Shaping an antibody Fv against thioredoxin

The binder covers the surface around the active-site cysteines of a thioredoxin from Bacillota. An exposed tryptophan and a proline lie next to a loop bearing methionine and isoleucine, and acidic residues border this largely nonpolar patch. All structures and binding effects described here are computed rather than measured, and may be mistaken.

Target sequence: MSELIQEIIGEEEFNNALSGDMPVVVDFWATWCGPCRMQAPILEEFAKEAQGKAKVVKVDVDENEAIAAKYNIMSIPTLMVFKNGESAEKSVGLTSAAKLSEMVLKHV

Starting Fv: VH: EVKLVESGGGLVQPGGSLRLSCATSGFDFSEYSFAWVRQPPGKALEWLAFIWAGSDPETTDYSASVKGRFTISRDNSQSILYLQMNTLRAEDSATYYCARLVAGIDGREYWGQGTLVTVSA VL: QVLMTQTPLSLPVSLGDQASISCRSSQSLLSSYGKDNLEWYLQKPGQSPKLLIYKASKRASGVPDRFSGSGSGTDFTLKISRVEAEDLGVYYCFQRSQAPFTFGGGTKLEIK

In silico complex, binder last:
Amino acid sequence: MSELIQEIIGEEEFNNALSGDMPVVVDFWATWCGPCRMQAPILEEFAKEAQGKAKVVKVDVDENEAIAAKYNIMSIPTLMVFKNGESAEKSVGLTSAAKLSEMVLKHV
Amino acid sequence: EVKLVESGGGLVQPGGSLRLSCATSGFDFSEYSFAWVRQPPGKALEWLAFIWAGSDPETTDYSASVKGRFTISRDNSQSILYLQMNTLRAEDSATYYCARLVAGIDGREYWGQGTLVTVSA
Amino acid sequence: QVLMTQTPLSLPVSLGDQASISCRSSQSLLSSYGKDNLEWYLQKPGQSPKLLIYKASKRASGVPDRFSGSGSGTDFTLKISRVEAEDLGVYYCFQRSQAPFTFGGGTKLEIK
Repeated sequence: MSELIQEIIGEEEFNNALSGDMPVVVDFWATWCGPCRMQAPILEEFAKEAQGKAKVVKVDVDENEAIAAKYNIMSIPTLMVFKNGESAEKSVGLTSAAKLSEMVLKHV
Repeated sequence: EVKLVESGGGLVQPGGSLRLSCATSGFDFSEYSFAWVRQPPGKALEWLAFIWAGSDPETTDYSASVKGRFTISRDNSQSILYLQMNTLRAEDSATYYCARLVAGIDGREYWGQGTLVTVSA
Repeated sequence: QVLMTQTPLSLPVSLGDQASISCRSSQSLLSSYGKDNLEWYLQKPGQSPKLLIYKASKRASGVPDRFSGSGSGTDFTLKISRVEAEDLGVYYCFQRSQAPFTFGGGTKLEIK
């Protein structure tokens, strides 16, 4: 697990991660998800490039059922961008580096 | 109301092909993953294929029994799931179900009623 | 591919009895976060399968509390505390730990 990407356990930790001025990228995933494995290196590279500009966290849907239900996550991977604690962008399925950058730049 | 309705089953000779359709309604098709599952008469359920959600389907998974012969696909614009079955064998005779399976979250799965495929000389 | 072995193949009961069904997987279904990716389904005659239990022990919406799941890793059990007529049918375990996902061979719960 990269030190640049926080793995969320529970709603308190999730809400704390959403605080502040920077946009927050949330990767909803699970261990049995093949496309989530493909998403991981894209997310790692983005996190390196976006230090100081955007925050990146991961939410395992099997560990965080309440969070996944709150945001109506029906399939994985799903990436969401939060700004000021509110959902701003959502991409269902494997998300390219270009699309991820586009979604985040709208909120920098 | 969520609905899944399979069609395209029937009688086919060994070595033949069929395309099954699963018409869906009552939900946002593009946000879900889907499976095909079959059940030969009097026998156990067998998972066949899985297709992940997204605007462009990127990955699929197949059981060893059908890999290379069957192709799962989706048409997000029409909200239809497909199973192309090629090189059919007698052991492929079964009722075929489509299923909307949520990714391990809260058990919100739905199944169709099935379509019968019979492979016979 | 993960092999799922159910026992027994057939389980005759009287109404009101307790019933117990076992499922064993060829490899662990336990995730890195301590959750077992094991489900139980009931298929009644002429019907599509319906989910009863997910994550080994959690009841799906609308499933009576007489159904309970237990076990971890490779050994799992479904119990029905007081069998009712609507509980009759074939029970399947199903693993979601690794694609391709796989069903067990089924256990038929039937009146003795």

Numbering is sequential along each chain rather than by an antibody scheme. Binder residues are always marked heavy or light, and all others belong to the target.

At the start, heavy Trp52 lies against target Trp32, Cys33, Pro35 and Ile76, while heavy Tyr32 and heavy Val102 meet Met74. Light Lys55 pairs with Asp62 and Glu65. Each candidate is made from, and compared with, the best design so far, called the incumbent.

Candidate 1 mutates heavy Ala53 to Gly, heavy Ile105 to Phe and light Ser31 to Thr. It performs about as well as the starting design in silico. Heavy Gly53 makes a backbone hydrogen bond to Ser75, heavy position 105 trades Ala68 and Ile73 for Trp32 and Asp62, and light position 31 loses a faint contact. Gains and losses may cancel, and the starting design stays.

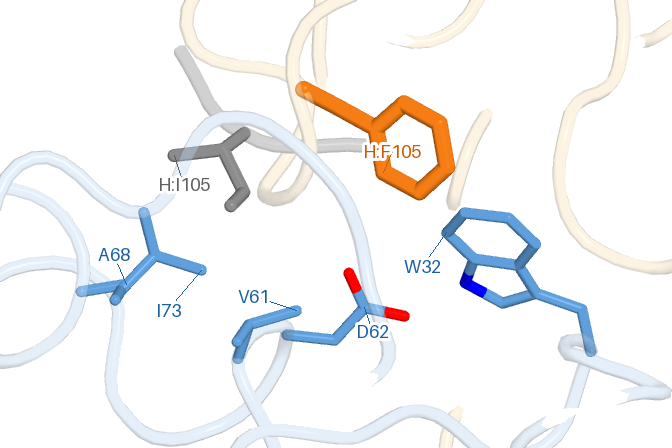
Heavy Ile105 to Phe near target Trp32, Asp62, Ala68 and Ile73, with the old side chain gray, the new one orange and target residues blue. Dashes in these pictures mark polar contacts in a single prediction; the description keeps to bonds found in a majority of the models.

Candidate 2 combines heavy Glu31 to Leu, heavy Trp52 to Phe and heavy Ala53 to Arg. The set is predicted to impair binding and is dropped. The Fv adopts a different pose: heavy position 31 gives up its salt bridge with Lys90 and lands on Ala69, while the ring at heavy 52 leaves Cys33 and Pro35 for Val61 and Met74. Heavy Arg53, now bonded to the Ile73 backbone, may be too bulky for the original arrangement.

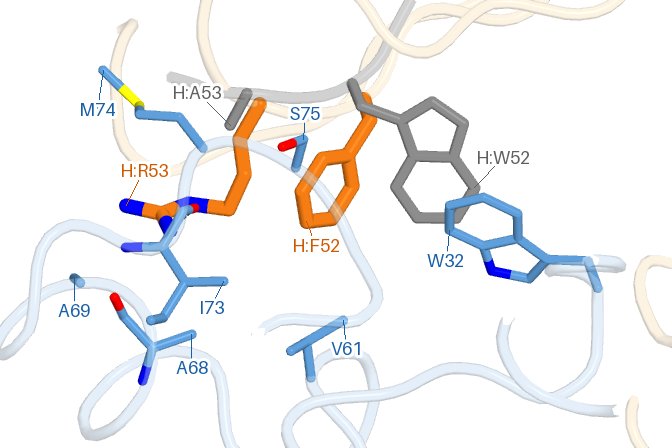
Heavy Trp52 to Phe and heavy Ala53 to Arg near target Trp32, Ile73 and Met74, with the old binder overlaid on the candidate's pose.

Candidate 3 carries heavy Trp52 to Tyr, heavy Val102 to Ala and heavy Ile105 to Gly. Predicted binding is essentially unchanged, so the incumbent remains. Heavy Tyr52 keeps Trp32, Cys33 and Pro35 but not Ile76, and the other two shortened residues lose most or all of their contact. New packing between heavy Ala103 and Met74 may compensate.

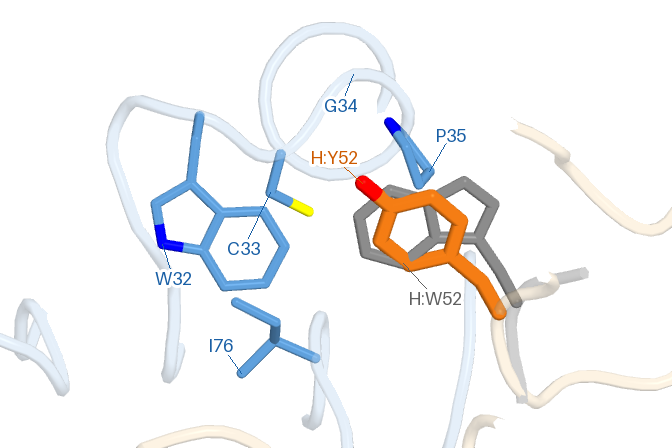
Heavy Trp52 to Tyr beside target Trp32, Cys33, Pro35 and Ile76.

Candidate 4 joins heavy Glu31 to Leu, heavy Trp52 to Phe and heavy Ala103 to Met. It underperforms in silico and is discarded. The Lys90 salt bridge disappears, heavy Phe52 misses Ile76, and heavy Met103 only grazes Met74, whereas the alanine nestled against Trp32 and Ile76. Any of these losses could contribute, and a longer side chain clearly need not make more contact.

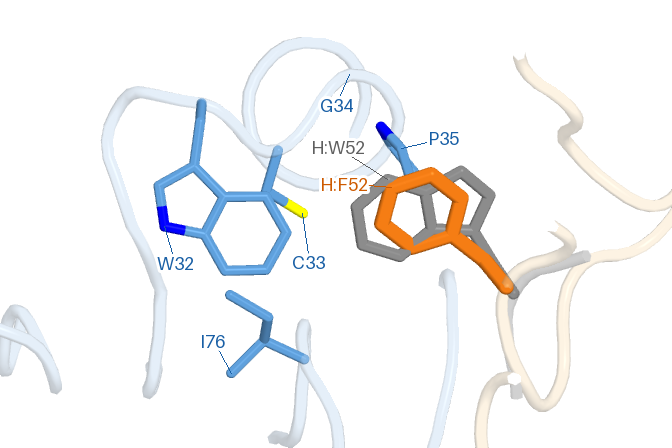
Heavy Trp52 to Phe beside target Trp32, Cys33, Pro35 and Ile76.

Candidate 5 changes light Tyr33 to Arg. This is predicted to improve binding, and it becomes the incumbent. The tyrosine sat among Glu7, Asp60 and Glu63, hydrogen bonding to Glu7. Arginine forms salt bridges with Glu7 and Asp60 while resting against Trp29 and Thr31. A positive charge probably suits this acidic border better than a neutral ring.

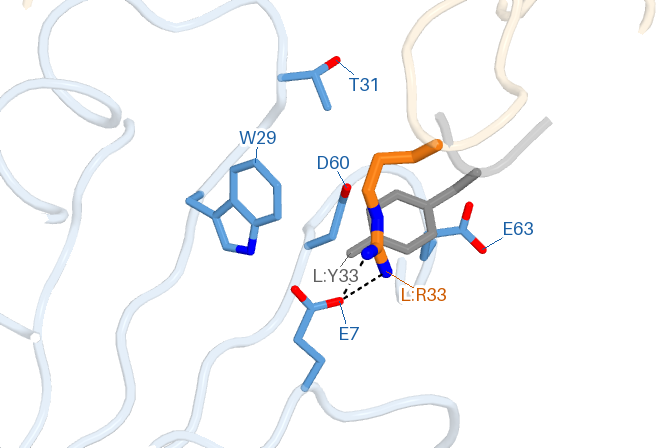
Light Tyr33 to Arg among target Glu7, Trp29, Thr31, Asp60 and Glu63.

Candidate 6 changes heavy Tyr32 to Phe, which is computed to be neutral and is not kept. Either ring lies against Met74, suggesting that the hydroxyl adds little.

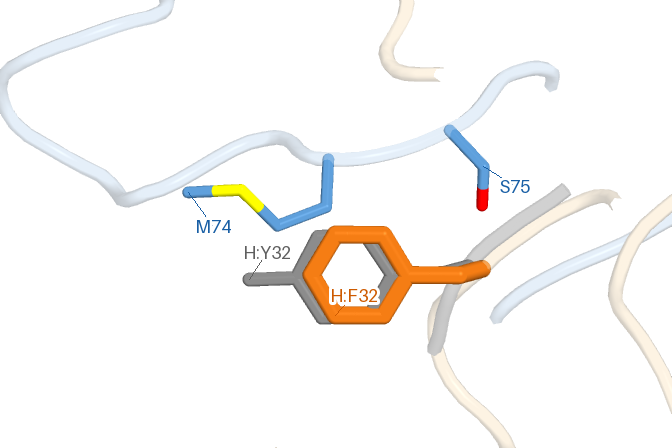
Heavy Tyr32 to Phe beside target Met74 and Ser75.

Candidate 7 mutates light Ser31 to Thr. Predicted binding holds level, and the serine stays. Both side chains touch target Thr31, so the extra methyl group finds no new partner.

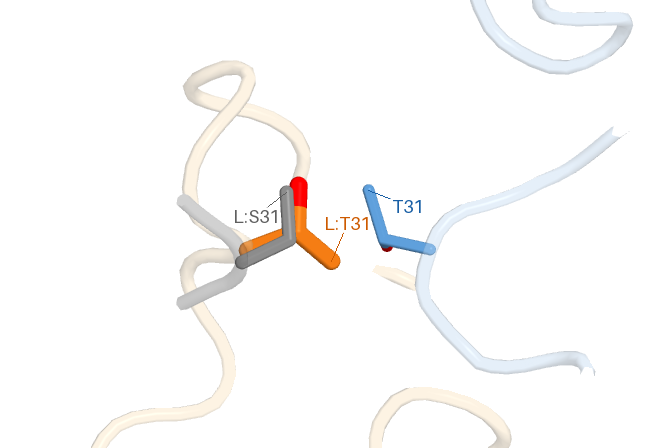
Light Ser31 to Thr beside target Thr31.

Candidate 8 mutates heavy Ala53 to Thr. The mutation is computed to be unfavorable and is rejected. Alanine only brushes Ser75, Val92 and Gly93, whereas threonine presses against Val92. Since the set containing glycine was tolerated and the one containing arginine was not, space here is probably tight.

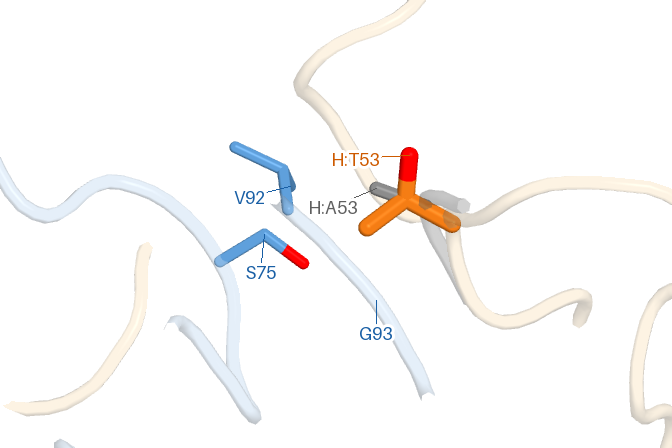
Heavy Ala53 to Thr near target Ser75, Val92 and Gly93.

Candidate 9 brings heavy Ala103 to Ile, heavy Arg108 to Gly and light Ser31 to Ala. It roughly ties the incumbent in silico and does not replace it. Heavy Ile103 adds Val61 and Ser75 to the alanine's partners, but heavy position 108 lets go of Met74 and light Arg33 loses its bridge to Asp60. Fuller packing may be offset by these losses.

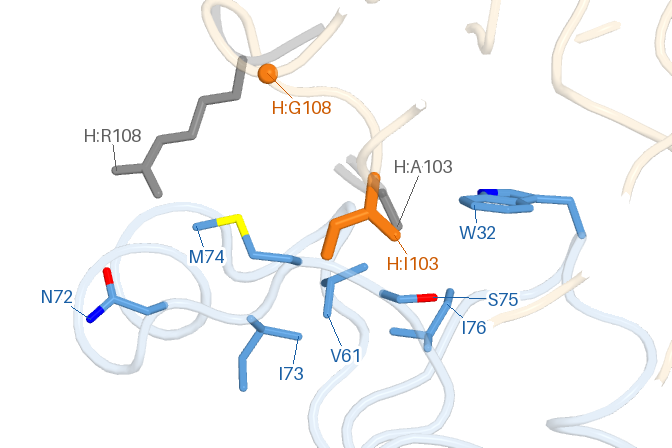
Heavy Ala103 to Ile and heavy Arg108 to Gly near target Trp32, Val61, Met74 and Ile76.

Candidate 10 combines heavy Ile105 to Met, light Asn37 to Tyr and light Lys55 to Asp. No clear change in binding is predicted, and none is retained. Heavy position 105 leaves Ala68, and light Asp55 replaces salt bridges to Asp62 and Glu65 with a like charge near Glu65. Light Tyr37 may make up for this by contacting Trp32 and hydrogen bonding to Asp62.

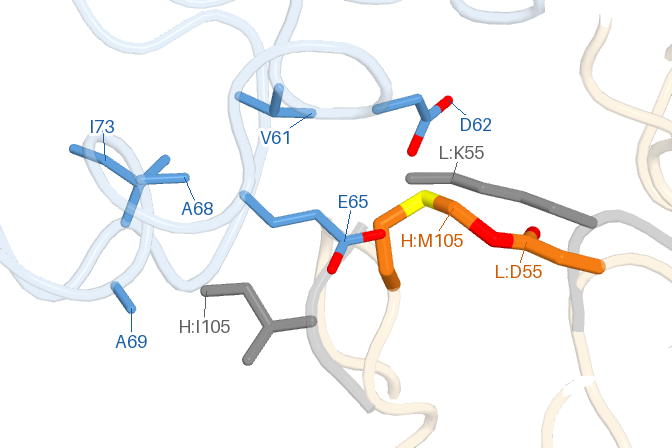
Heavy Ile105 to Met and light Lys55 to Asp near target Asp62, Glu65 and Ala68.

Candidate 11 carries heavy Trp52 to Tyr, heavy Pro57 to Phe and heavy Ile105 to Gly. It outperforms the incumbent in silico, and all three mutations go forward. Heavy Phe57 reaches Leu94 and Ser96, where proline had no lasting contact. Heavy Tyr52 holds Trp32, Cys33 and Pro35, heavy Phe50 joins it on Trp32, and heavy Gly105 gives up Ala68. The added nonpolar contact at Leu94 is a plausible cause, since the other two mutations appeared in neutral candidate 3, but nothing isolates it.

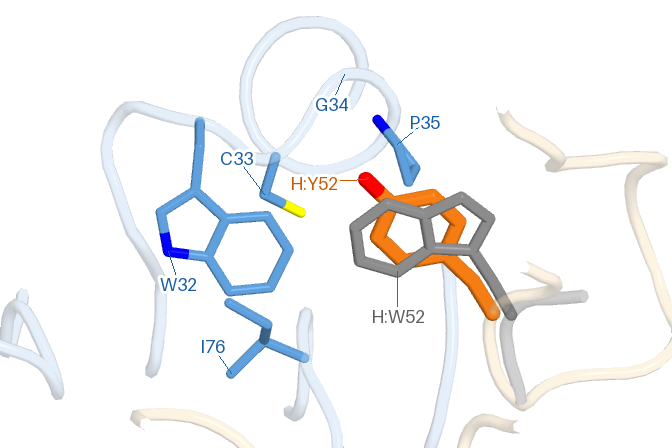
Heavy Trp52 to Tyr near target Trp32, Cys33, Pro35 and Ile76.

Candidate 12 introduces heavy Gly54 to Pro, heavy Leu101 to Gln and heavy Ala103 to Val. Together they are predicted to diminish binding and are set aside. The first two positions remain marginal to the interface. Heavy Val103 gains Trp32, but heavy Phe50 loses it, and light Lys55 loses its bridge to Glu65. These indirect losses, or proline's restriction of the loop, may be responsible.

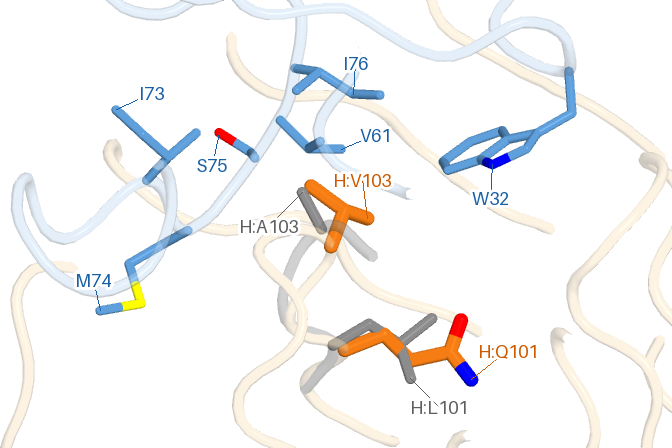
Heavy Ala103 to Val and heavy Leu101 to Gln near target Trp32, Met74, Ser75 and Ile76.

Candidate 13 combines heavy Glu31 to Phe, heavy Ala53 to Thr and heavy Val102 to Thr. It is computed to be strongly unfavorable, and the incumbent stands. Heavy Phe31 keeps the backbone bond to Ser75 but cannot form a salt bridge with Lys90, and the more polar heavy Thr102 nearly loses Met74. Heavy Thr53, already unfavorable alone, now leans on Ser75 and Val92. The penalties probably accumulate.

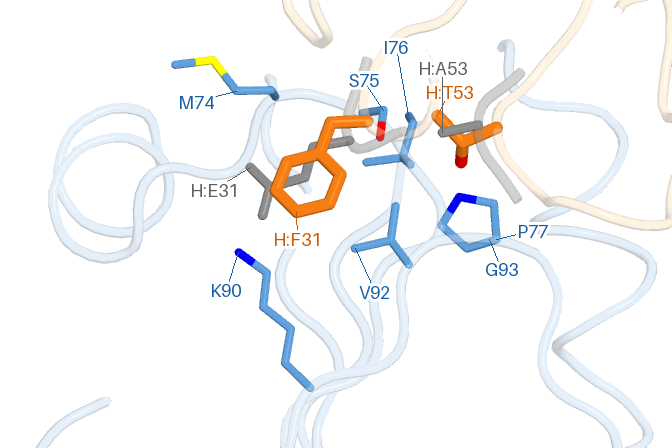
Heavy Ala53 to Thr and heavy Glu31 to Phe near target Ser75, Lys90 and Val92.

Candidate 14 mutates heavy Phe50 to Thr, heavy Leu101 to Thr and light Lys55 to Arg. It underperforms by a wide margin in silico and is dropped. Heavy Thr50 no longer reaches Trp32, and heavy Tyr52 slips off Cys33. Heavy position 101 still just skims Met74, while light Arg55 preserves the bridges to Asp62 and Glu65. Thinner aromatic cover over the active site is a likely explanation, though it is not tested separately.

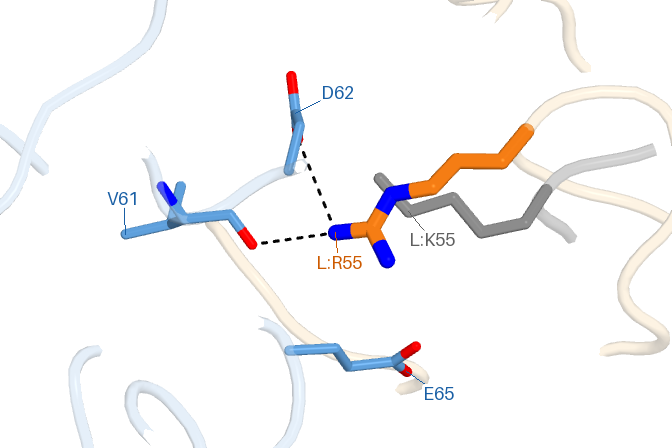
Light Lys55 to Arg near target Val61, Asp62 and Glu65.

Candidate 15 changes light Arg96 to Thr. This is predicted to impair binding, so arginine stays. Both residues have only glancing contact with Trp32, which does not explain the result. The effect may be indirect, since light Asn37 loses its hydrogen bond to Asp62 and light Lys55 its bridge to Glu65.

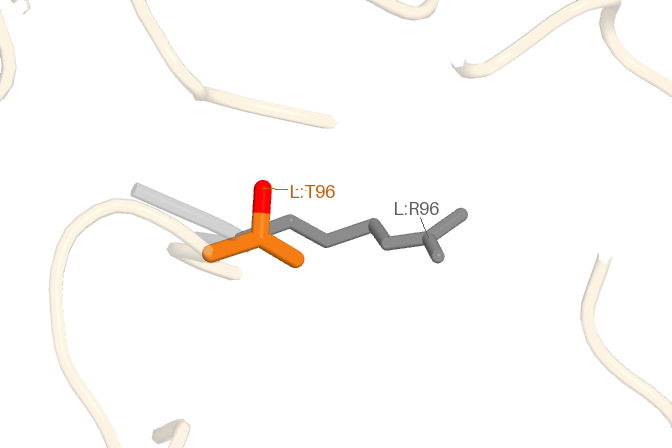
Light Arg96 to Thr, with no target residue close enough to be drawn.

Candidate 16 brings heavy Ser55 to Asp, heavy Leu101 to Asp and light Ser31 to Thr. The combination is predicted to boost binding and becomes the incumbent. Light Thr31 keeps serine's hydrogen bond to Glu63 and adds packing there, although this mutation alone was neutral in an earlier incumbent. Heavy position 55 still has no stable partner, and heavy position 101 still only grazes Met74. The contacts leave the gain largely unexplained.

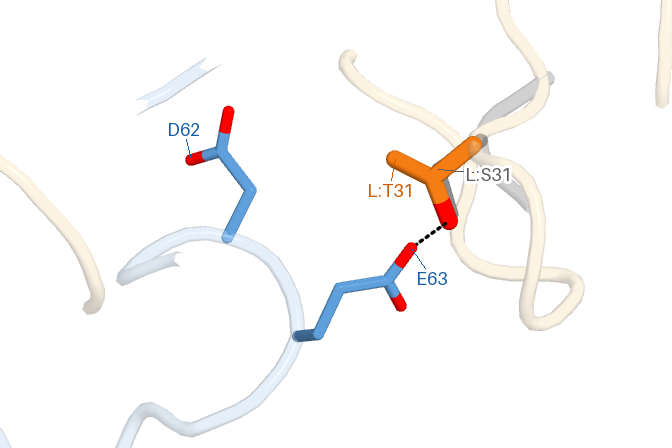
Light Ser31 to Thr near target Asp62 and Glu63.

Candidate 17 changes light Asn37 to Leu. It is computed to be about neutral and is not adopted. A hydrogen bond to Asp62 gives way to simple packing, and light Lys55 swaps its salt bridge with Asp62 for a bond to that residue's backbone. This edge seems to accept several arrangements.

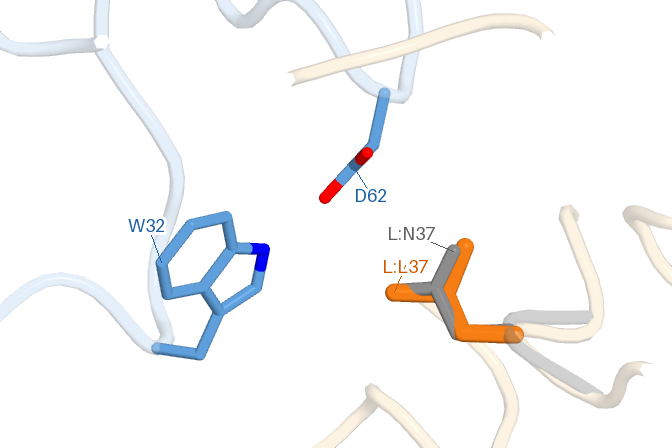
Light Asn37 to Leu near target Trp32 and Asp62.

The best design overall is candidate 16, which far outperforms the start in silico. It carries heavy Tyr52, Asp55, Phe57, Asp101 and Gly105, along with light Thr31 and Arg33.

Final Fv: VH: EVKLVESGGGLVQPGGSLRLSCATSGFDFSEYSFAWVRQPPGKALEWLAFIYAGDDFETTDYSASVKGRFTISRDNSQSILYLQMNTLRAEDSATYYCARDVAGGDGREYWGQGTLVTVSA VL: QVLMTQTPLSLPVSLGDQASISCRSSQSLLTSRGKDNLEWYLQKPGQSPKLLIYKASKRASGVPDRFSGSGSGTDFTLKISRVEAEDLGVYYCFQRSQAPFTFGGGTKLEIK

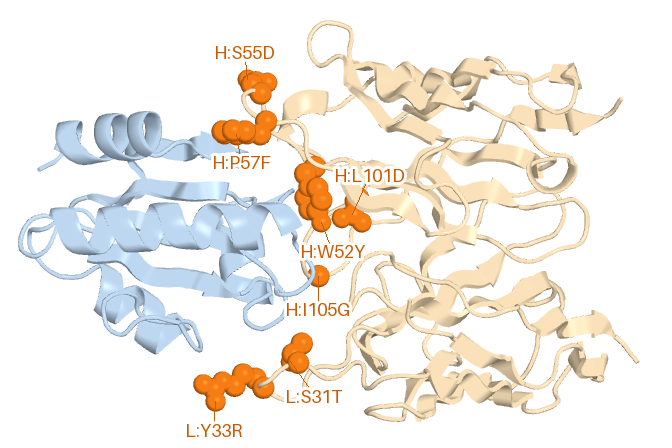
The final complex, with the target pale blue, the binder pale orange and side chains that differ from the start as orange spheres.

For this target, the predictions favor aromatic cover over the active site. In the confidently modelled final complex, heavy Phe50, heavy Tyr52 and light Phe101 gather around Trp32, with heavy Tyr52 also covering Cys33 and Pro35. Heavy Phe57 extends the patch to Leu94. Met74 accepts either tyrosine or phenylalanine at heavy 32, and its backbone bonds to that of heavy Ala103, which fits against Ser75 and Ile76.

Along the acidic border, the predictions favor positive charges and hydrogen bond donors. Light Lys55 and light Asn37 meet Asp62, light Lys58 meets Glu65, and light Thr31 and light Ser32 meet Glu63. Arginine at light 33 is the only mutation predicted to help on its own, although it finally rests on Ile9 and Glu63 without its earlier salt bridges.

The predictions argue against enlarging heavy Ala53 or replacing light Arg96 with threonine. Less certainly, because the evidence comes from combined mutations, they also disfavor removing the ring at heavy 50 or exchanging heavy Glu31 for a nonpolar residue.